Minibinder design against Buchnera aphidicola TusB

Target, the sulfur transfer complex subunit TusB: MLHILLHSPYKISIKSLLSLSSETDDLVCIQDGVILGIKNNIYFKKIHFFFKIIYFLEDDLYARGLYKFILKSDKIIDYNCFVKLTAKHKKSITW

Starting binder, 63 residues: PSYLEKLTSSQRIVYEAMLNALEKAKENGVIEEAIERLQKHAEKLEGPLAEAIKALIEEIARA

Folding the sequences together gives this model.
């Protein structure tokens, strides 16, 4: 299943996100959700263990002036990759 | 617009992310760069999503 984080991790129930996740699930952060991937974000270390791969949409990072603050190890994707990722999974859930 | 009605749920999420990125780019004074990036992505996409994005770009260019 694909999890799509639309909102800042500070504004959602992290407990609910983690309880619905499995090790085979991917997380893609878009819109305000890309804040999860900036250096020293307190929620990233907790969330990272619960997903197979966490992706960050490049255009949302750029639009918010966050691109330079992203962790070098984070998976940054473009819209084309995002479209492919949504097609890869049969089900998605938004946060 | 009729193209929006043809989008799948996944395609609609992508389209809304593009709108949000444009709004934030406008607020941060980088709207021209965001439009250029969106134009590049539209060239790689096909079907109703591609048409919806092209219509969006044309609408912004007229404003």
């Amino acid at each position: 299943m694909l999890h799509i984080l639309l909102h800042s991790p500070y504004k959602i129930s992290i407990k609910s996100l983690l309880s619905l996740s499995s090790e085979t699930d991917d997380l893609v952060c878009i819109q305000d959700g890309v804040i999860l991937g900036i250096k020293n974000n307190i929620y990233f270390k907790k969330i990272h263990f619960f997903f197979k791969i966490i992706y960050f949409l490049e255009d949302d990072l750029y639009a918010r002036g966050l691109y330079k603050f992203i962790l070098k190890s984070d998976k940054i994707i473009d819209y084309n990759c995002f479209v492919k990722l949504t097609a890869k999974h049969k089900k998605s859930i938004t946060w | 617009p009729s193209y929006l009605e043809k989008l799948t749920s996944s395609q609609r999420i992508v389209y809304e992310a593009m709108l949000n990125a444009l709004e934030k780019a406008k607020e941060n004074g980088v709207i021209e760069e965001a439009i250029e990036r969106l134009q590049k992505h539209a060239e790689k996409l096909e079907g109703p999503l591609a048409e919806a994005i092209k219509a969006l770009i044309e609408e912004i260019a007229r404003a």

The site on TusB ran from the acidic E58, D59 and D60, with Y62, A63 and R64 beside them, past Y79, F82 and V83 to T86. The binder faced it mainly with helices 2 and 3. All structures and effects on binding here came from prediction, and are presumably reasonable guesses rather than measurements. Each candidate carried swaps in the binder and was compared with the reference, the best design up to that point.

The first candidate combined A21F and H41A. A21 only grazed the target's D59, D60, A63 and Y79, while H41 hydrogen-bonded to D59 and lay against D78 and Y79. Predicted binding went up, and this became the reference. F21 rested on the target's D59 and A63, A41 kept contact with Y79, and the binder's K44 reached the target's N80. The ring probably filled space that alanine had left empty, though neither swap was tried alone.

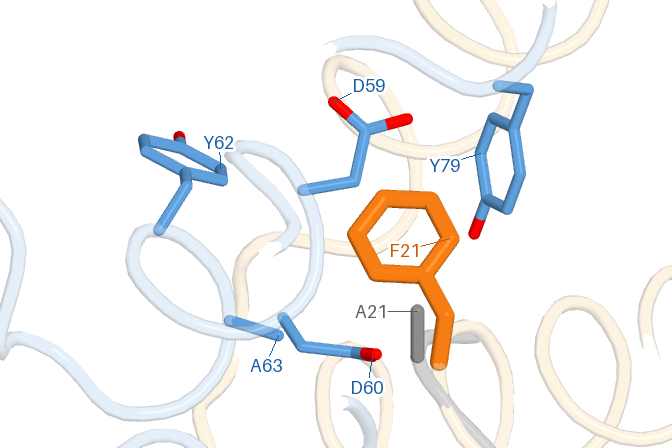
A21F beside the target's D59, A63 and Y79, with the old side chain gray, the new one orange and target residues blue. Each close-up shows one of several predicted models, with close polar atoms joined by dashes; the description keeps to bonds found in a majority of the models.

F21Y and R37E changed the ring on the target's D59 and A63 and an arginine that formed salt bridges with E58 and D59. Against the target, the variant was predicted to perform far worse than the reference. It could not be placed reliably. Glutamate facing two carboxylates would turn attraction into repulsion, a likely cause, although the tyrosine hydroxyl may also have fitted poorly.

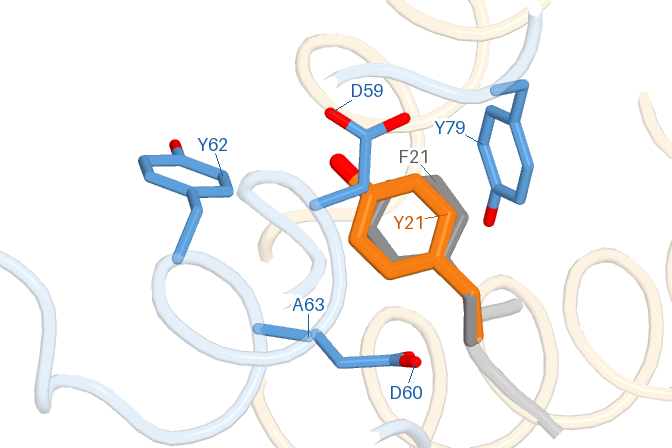
F21Y laid onto the earlier design's pose, near the target's D59, D60, A63 and Y79.

Next came A17S and V30I. A17 sat loosely among the target's I30, Q31, D60, Y79 and F82, and V30 leaned on Y62. Under these swaps, computed affinity moved upward, and both were kept. S17 made side-chain and backbone hydrogen bonds to the target's Y79, while the binder's I30 stayed on Y62. Serine may have supplied a polar partner with little added bulk, and isoleucine may have covered the Y62 ring better.

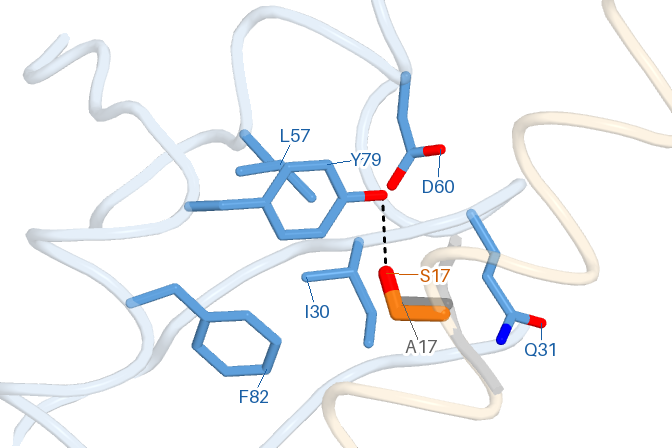
A17S among the target's I30, Q31, D60, Y79 and F82.

M18F, I30F and E33Y put aromatics where M18 touched the target's Y79 and where I30 and E33 touched Y62. The modelled result was a large loss relative to the reference. The rings kept those partners and F30 added A63, but the binder's K24, N28 and R37 lost contacts with the target's R64, A63 and Y62, respectively. The extra bulk probably crowded out its neighbors.

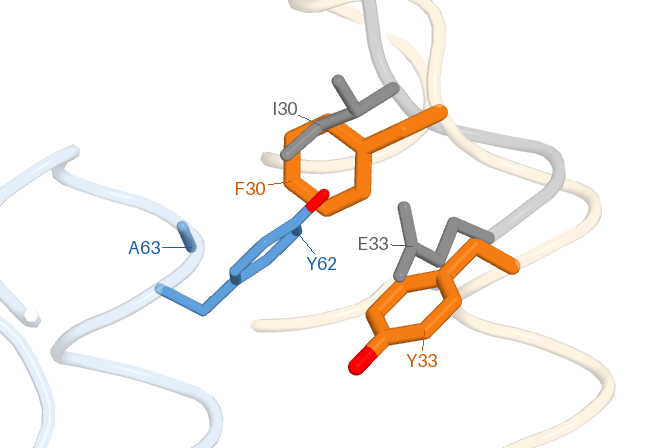
I30F and E33Y with the target's Y62 and A63.

K24E and A41S replaced a lysine lying along the target's A63 and R64 and an alanine by then only brushing Y79. Predicted binding stayed about where it was, and the reference stood. E24 formed a salt bridge with the target's R64 but sat near the negative D60, and the binder's N20 lost its hydrogen bond to R64. These effects may have cancelled, while S41 made only faint contact.

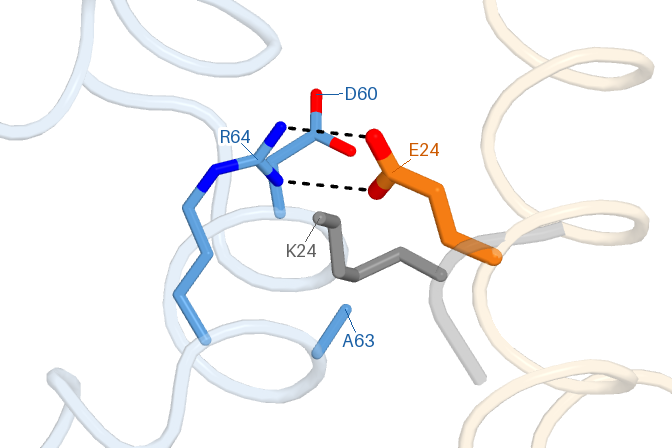
K24E near the target's D60, A63 and R64.

K24F and R37V removed the same lysine and the arginine paired with the target's E58 and D59. The candidate performed worse than the reference in the prediction. F24 still lay on the target's A63 and R64, and V37 touched D59 and Y79, but the salt bridges were gone, as were the hydrogen bonds from the binder's S17 and N20. New nonpolar contact apparently did not repay the polar losses.

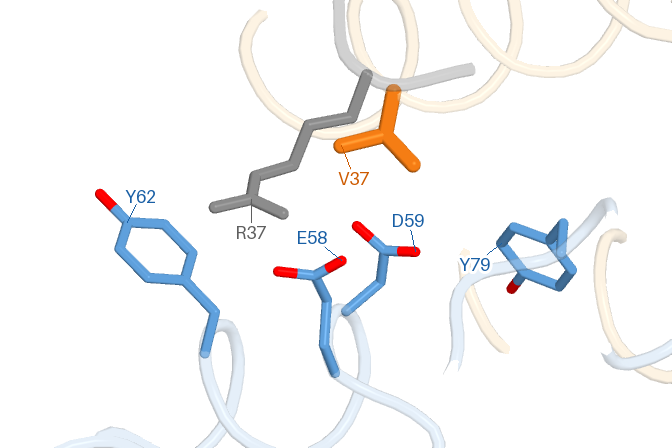
R37V with the target's E58, D59, Y62 and Y79.

S17V, E33V and A41V replaced the serine bonded to the target's Y79, the glutamate on Y62 and the alanine near Y79. Expected affinity moved sharply downward. No dependable complex emerged. Valine at 17 lacked the hydroxyl and added a branch in a confined spot, a plausible cause, though three valines could also have strained the helices.

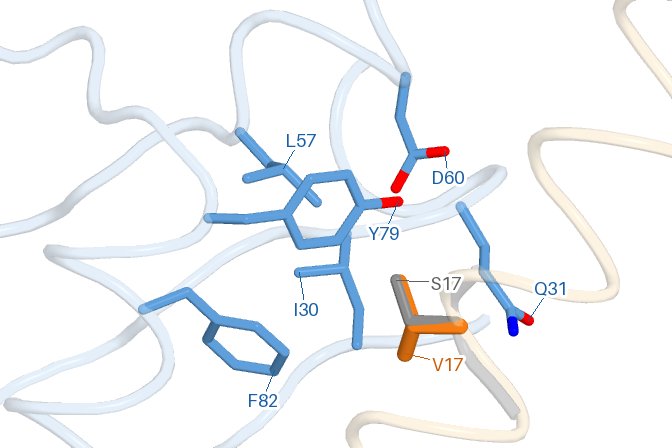
S17V among the target's I30, Q31, D60, Y79 and F82.

R37Q and K44R altered the arginine bridging to the target's E58 and D59 and the lysine resting on N80. For binding, the computed result was a loss. R44 gained a salt bridge with the target's D78 and a hydrogen bond to N80, but Q37 scarcely reached D59. The new ion pair seemingly could not stand in for those at position 37.

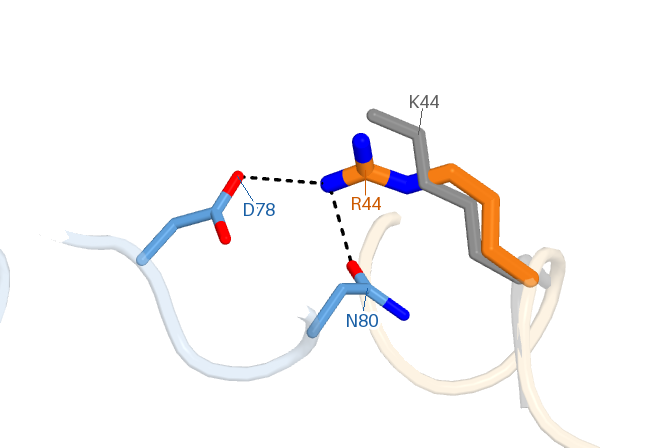
K44R with the target's D78 and N80.

In the N20Q and F21W candidate, the outgoing asparagine had touched the target's Q31 and hydrogen-bonded to R64, and the phenylalanine had covered D59 and A63. Predicted binding fell steeply. Q20 kept only Q31. W21 bonded to the target's D59 backbone and touched D60 and Y79, but the binder's S17 and L38 lost their hold on Y79. The larger ring may have pushed that part of the interface out of register.

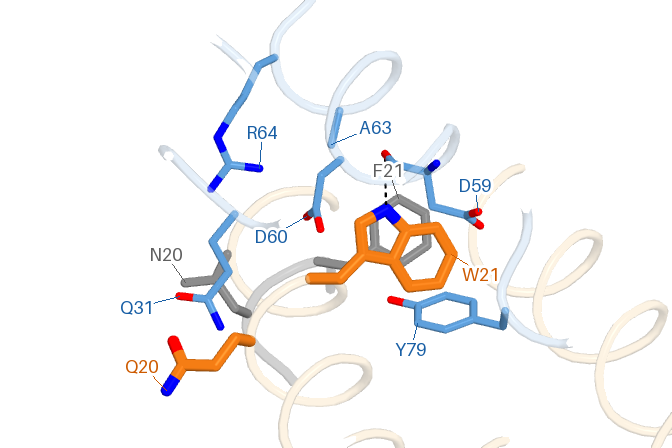
F21W and N20Q with the target's Q31, D59, D60, R64 and Y79.

S10L and M18Y changed a serine in slight contact with the target's T86 and the methionine against Y79. The variant was modelled as far worse than the reference. L10 settled on T86, Y18 stayed on Y79, and the binder's S17 even gained a hydrogen bond to the target's D60. The contacts did not explain the drop.

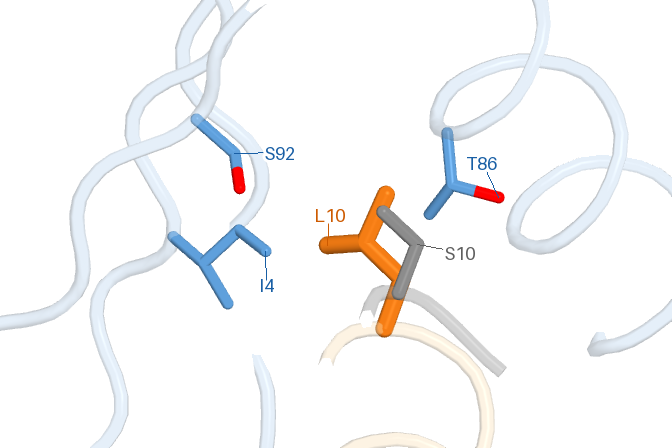
S10L near the target's I4, T86 and S92.

S10N and K24E revisited the serine near the target's T86 and the lysine along A63 and R64. Under this pair, predicted affinity rose, making it the new reference. N10 hydrogen-bonded to the target's S92 and the backbone of T86 and H89. E24 again bridged to R64, close to the target's acidic D32 and D60, and the binder's N20 again lost its R64 bond. Since K24E had made little difference alongside A41S, the new amide network was the likelier source of the gain.

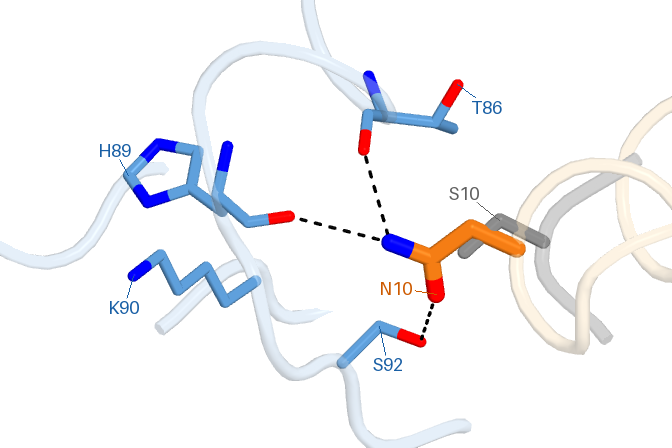
S10N with the target's T86, H89, K90 and S92.

M18Y and K44Y replaced the methionine that lay on the target's Y79, with a backbone hydrogen bond to it, and the lysine on N80. The prediction was a large loss in binding. Both tyrosines touched the same partners, but the backbone bonds from binder positions 18 and 41 to the target's Y79 and N80 disappeared. Every candidate with a ring at 18 had fared badly, suggesting that flexible methionine fitted better, though it was never swapped alone.

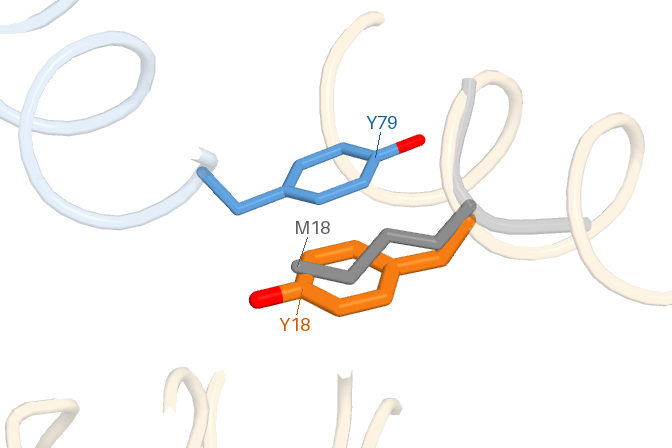
M18Y beside the target's Y79.

P1N, E36R and E51K changed residues in the binder's opening loop, helix 3 and helix 4, none in lasting contact with TusB. Predicted binding went up, and all three were carried forward. The new residues also stayed clear of the target, so contacts offered no explanation. An effect through the binder's fold or its more positive charge was possible.

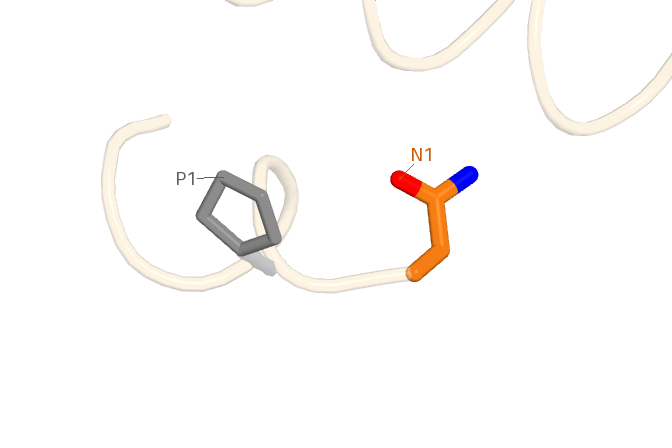
P1N, with the old binder laid onto the new pose and no target residue near enough to draw.

R37I and K44E took away the arginine engaging the target's E58, D59 and Y62 and the lysine on N80. Against TusB, the candidate was expected to do worse than the reference. E44 still touched N80, but I37 hardly met D59. As with the other replacements at 37, losing the long, positive side chain was the probable cost.

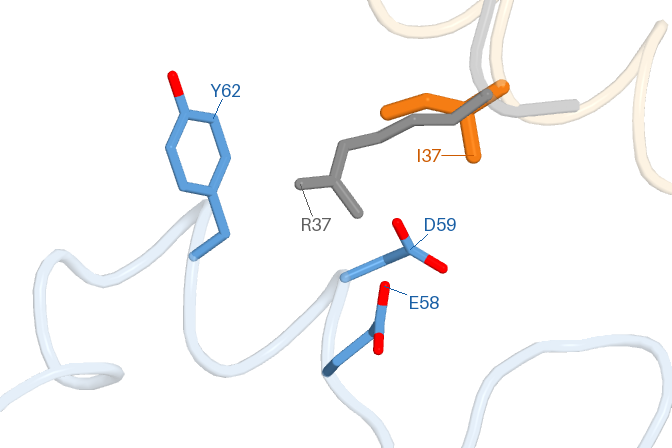
R37I with the target's E58, D59 and Y62.

N20Q and K44F swapped residues touching the target's Q31 and N80, respectively. Modelled affinity hardly moved, and the reference was unchanged. Q20 kept Q31, while F44 only skimmed N80. Both positions seemed fairly tolerant, which pointed toward tryptophan as the trouble in the earlier N20Q and F21W pair.

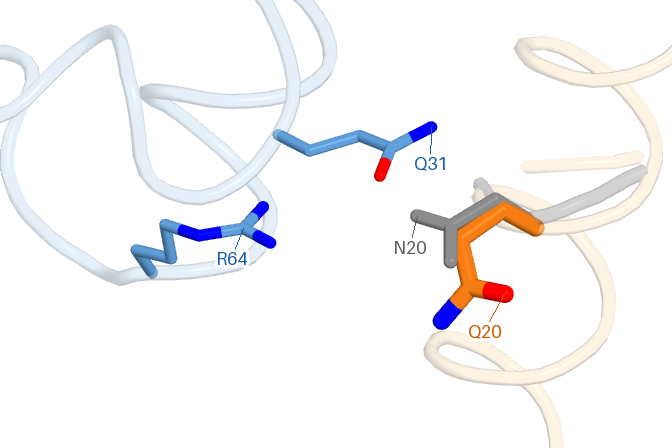
N20Q near the target's Q31 and R64.

S17I and F21K replaced the serine bonded to the target's Y79 and the ring over D59 and A63. The computed result was a severe loss. The binder found no trustworthy position on the target. Isoleucine was probably too bulky at 17, and whatever attraction lysine had for the nearby aspartates did not rescue the pair.

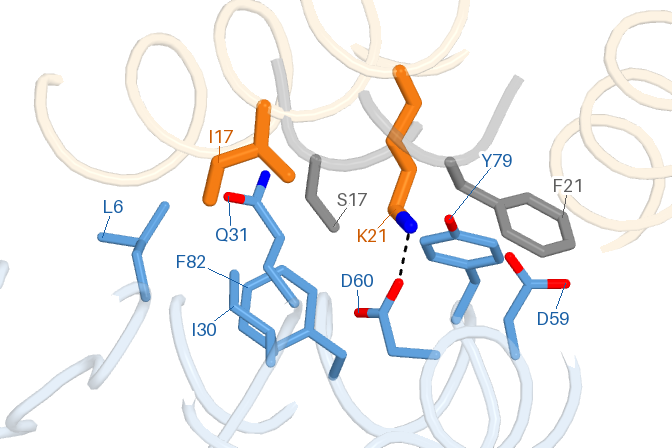
S17I and F21K among the target's I30, Q31, D59, D60 and Y79.

S17T and F21L made more conservative changes to those same contacts with the target's Y79, D59 and A63. Predicted binding dropped a long way. T17 touched the target's I30 and hydrogen-bonded to Q31 instead of Y79, while L21 left A63 and lay on D59 and Y79. The binder's N10 also lost its bond to the target's H89. A hydroxyl at 17 was apparently not enough, perhaps because the added methyl redirected it, though leucine may have shared the blame.

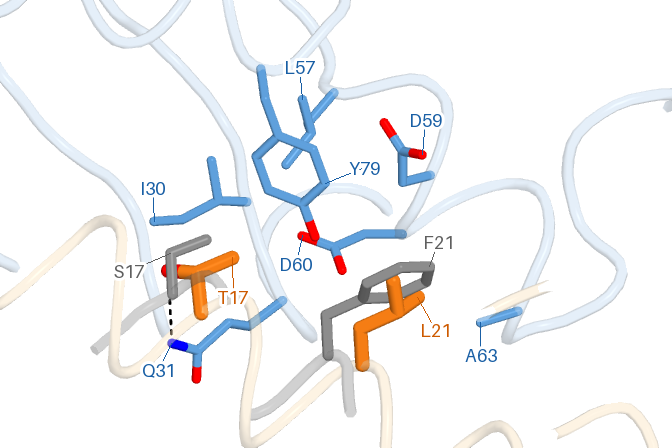
S17T and F21L with the target's I30, Q31, D59, A63 and Y79.

N20H and F21H put histidines where asparagine touched the target's Q31 and phenylalanine covered D59 and A63. The variant performed worse than the reference in the model. H20 kept Q31, but H21 held only D59, and the binder's S17 and N28 lost their hydrogen bonds to the target's Y79 and A63. The smaller, more polar ring at 21 probably filled the space less well.

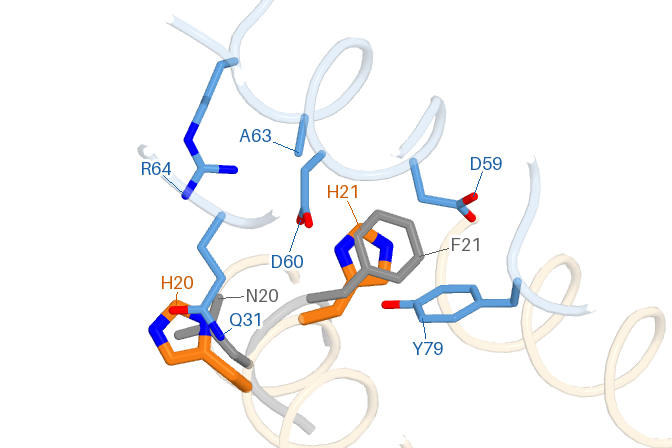
F21H and N20H with the target's Q31, D59, A63, R64 and Y79.

The best design overall was the P1N, E36R and E51K candidate, which had inherited S10N, A17S, A21F, K24E, V30I and H41A. It was predicted to bind far better than the starting binder, with a confidently modelled interface.

Its sequence: NSYLEKLTSNQRIVYESMLNFLEEAKENGIIEEAIRRLQKAAEKLEGPLAKAIKALIEEIARA

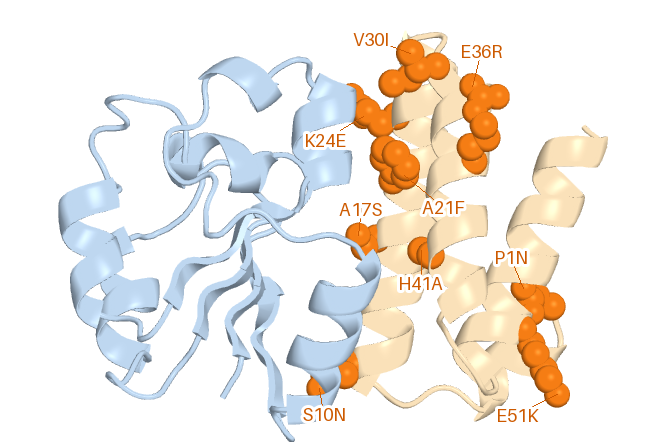
The whole final complex, with the target pale blue, the binder pale orange and side chains differing from the start as orange spheres.

The predictions favored a closely fitted core on helix 2, with a small serine at binder position 17 bonding to the target's Y79, a flexible methionine at 18 against the same ring, and phenylalanine at 21 over D59 and A63. At the ends of the site they favored asparagine at 10, bonding to the target's T86, H89 and S92, and arginine at 37, pairing with E58 and D59. The binder's I30 covered the target's Y62, and its I13, V14, L45 and L49 supplied nonpolar contact with the target's I4, F82 and V83, although those four were never varied. Binder positions 20, 24 and 44 appeared more forgiving. With the caution that swaps always came in groups, the predictions argued against branched side chains at 17, aromatics at 18, added bulk around the target's Y62, any of the tested substitutes for F21, and neutral or acidic residues at 37.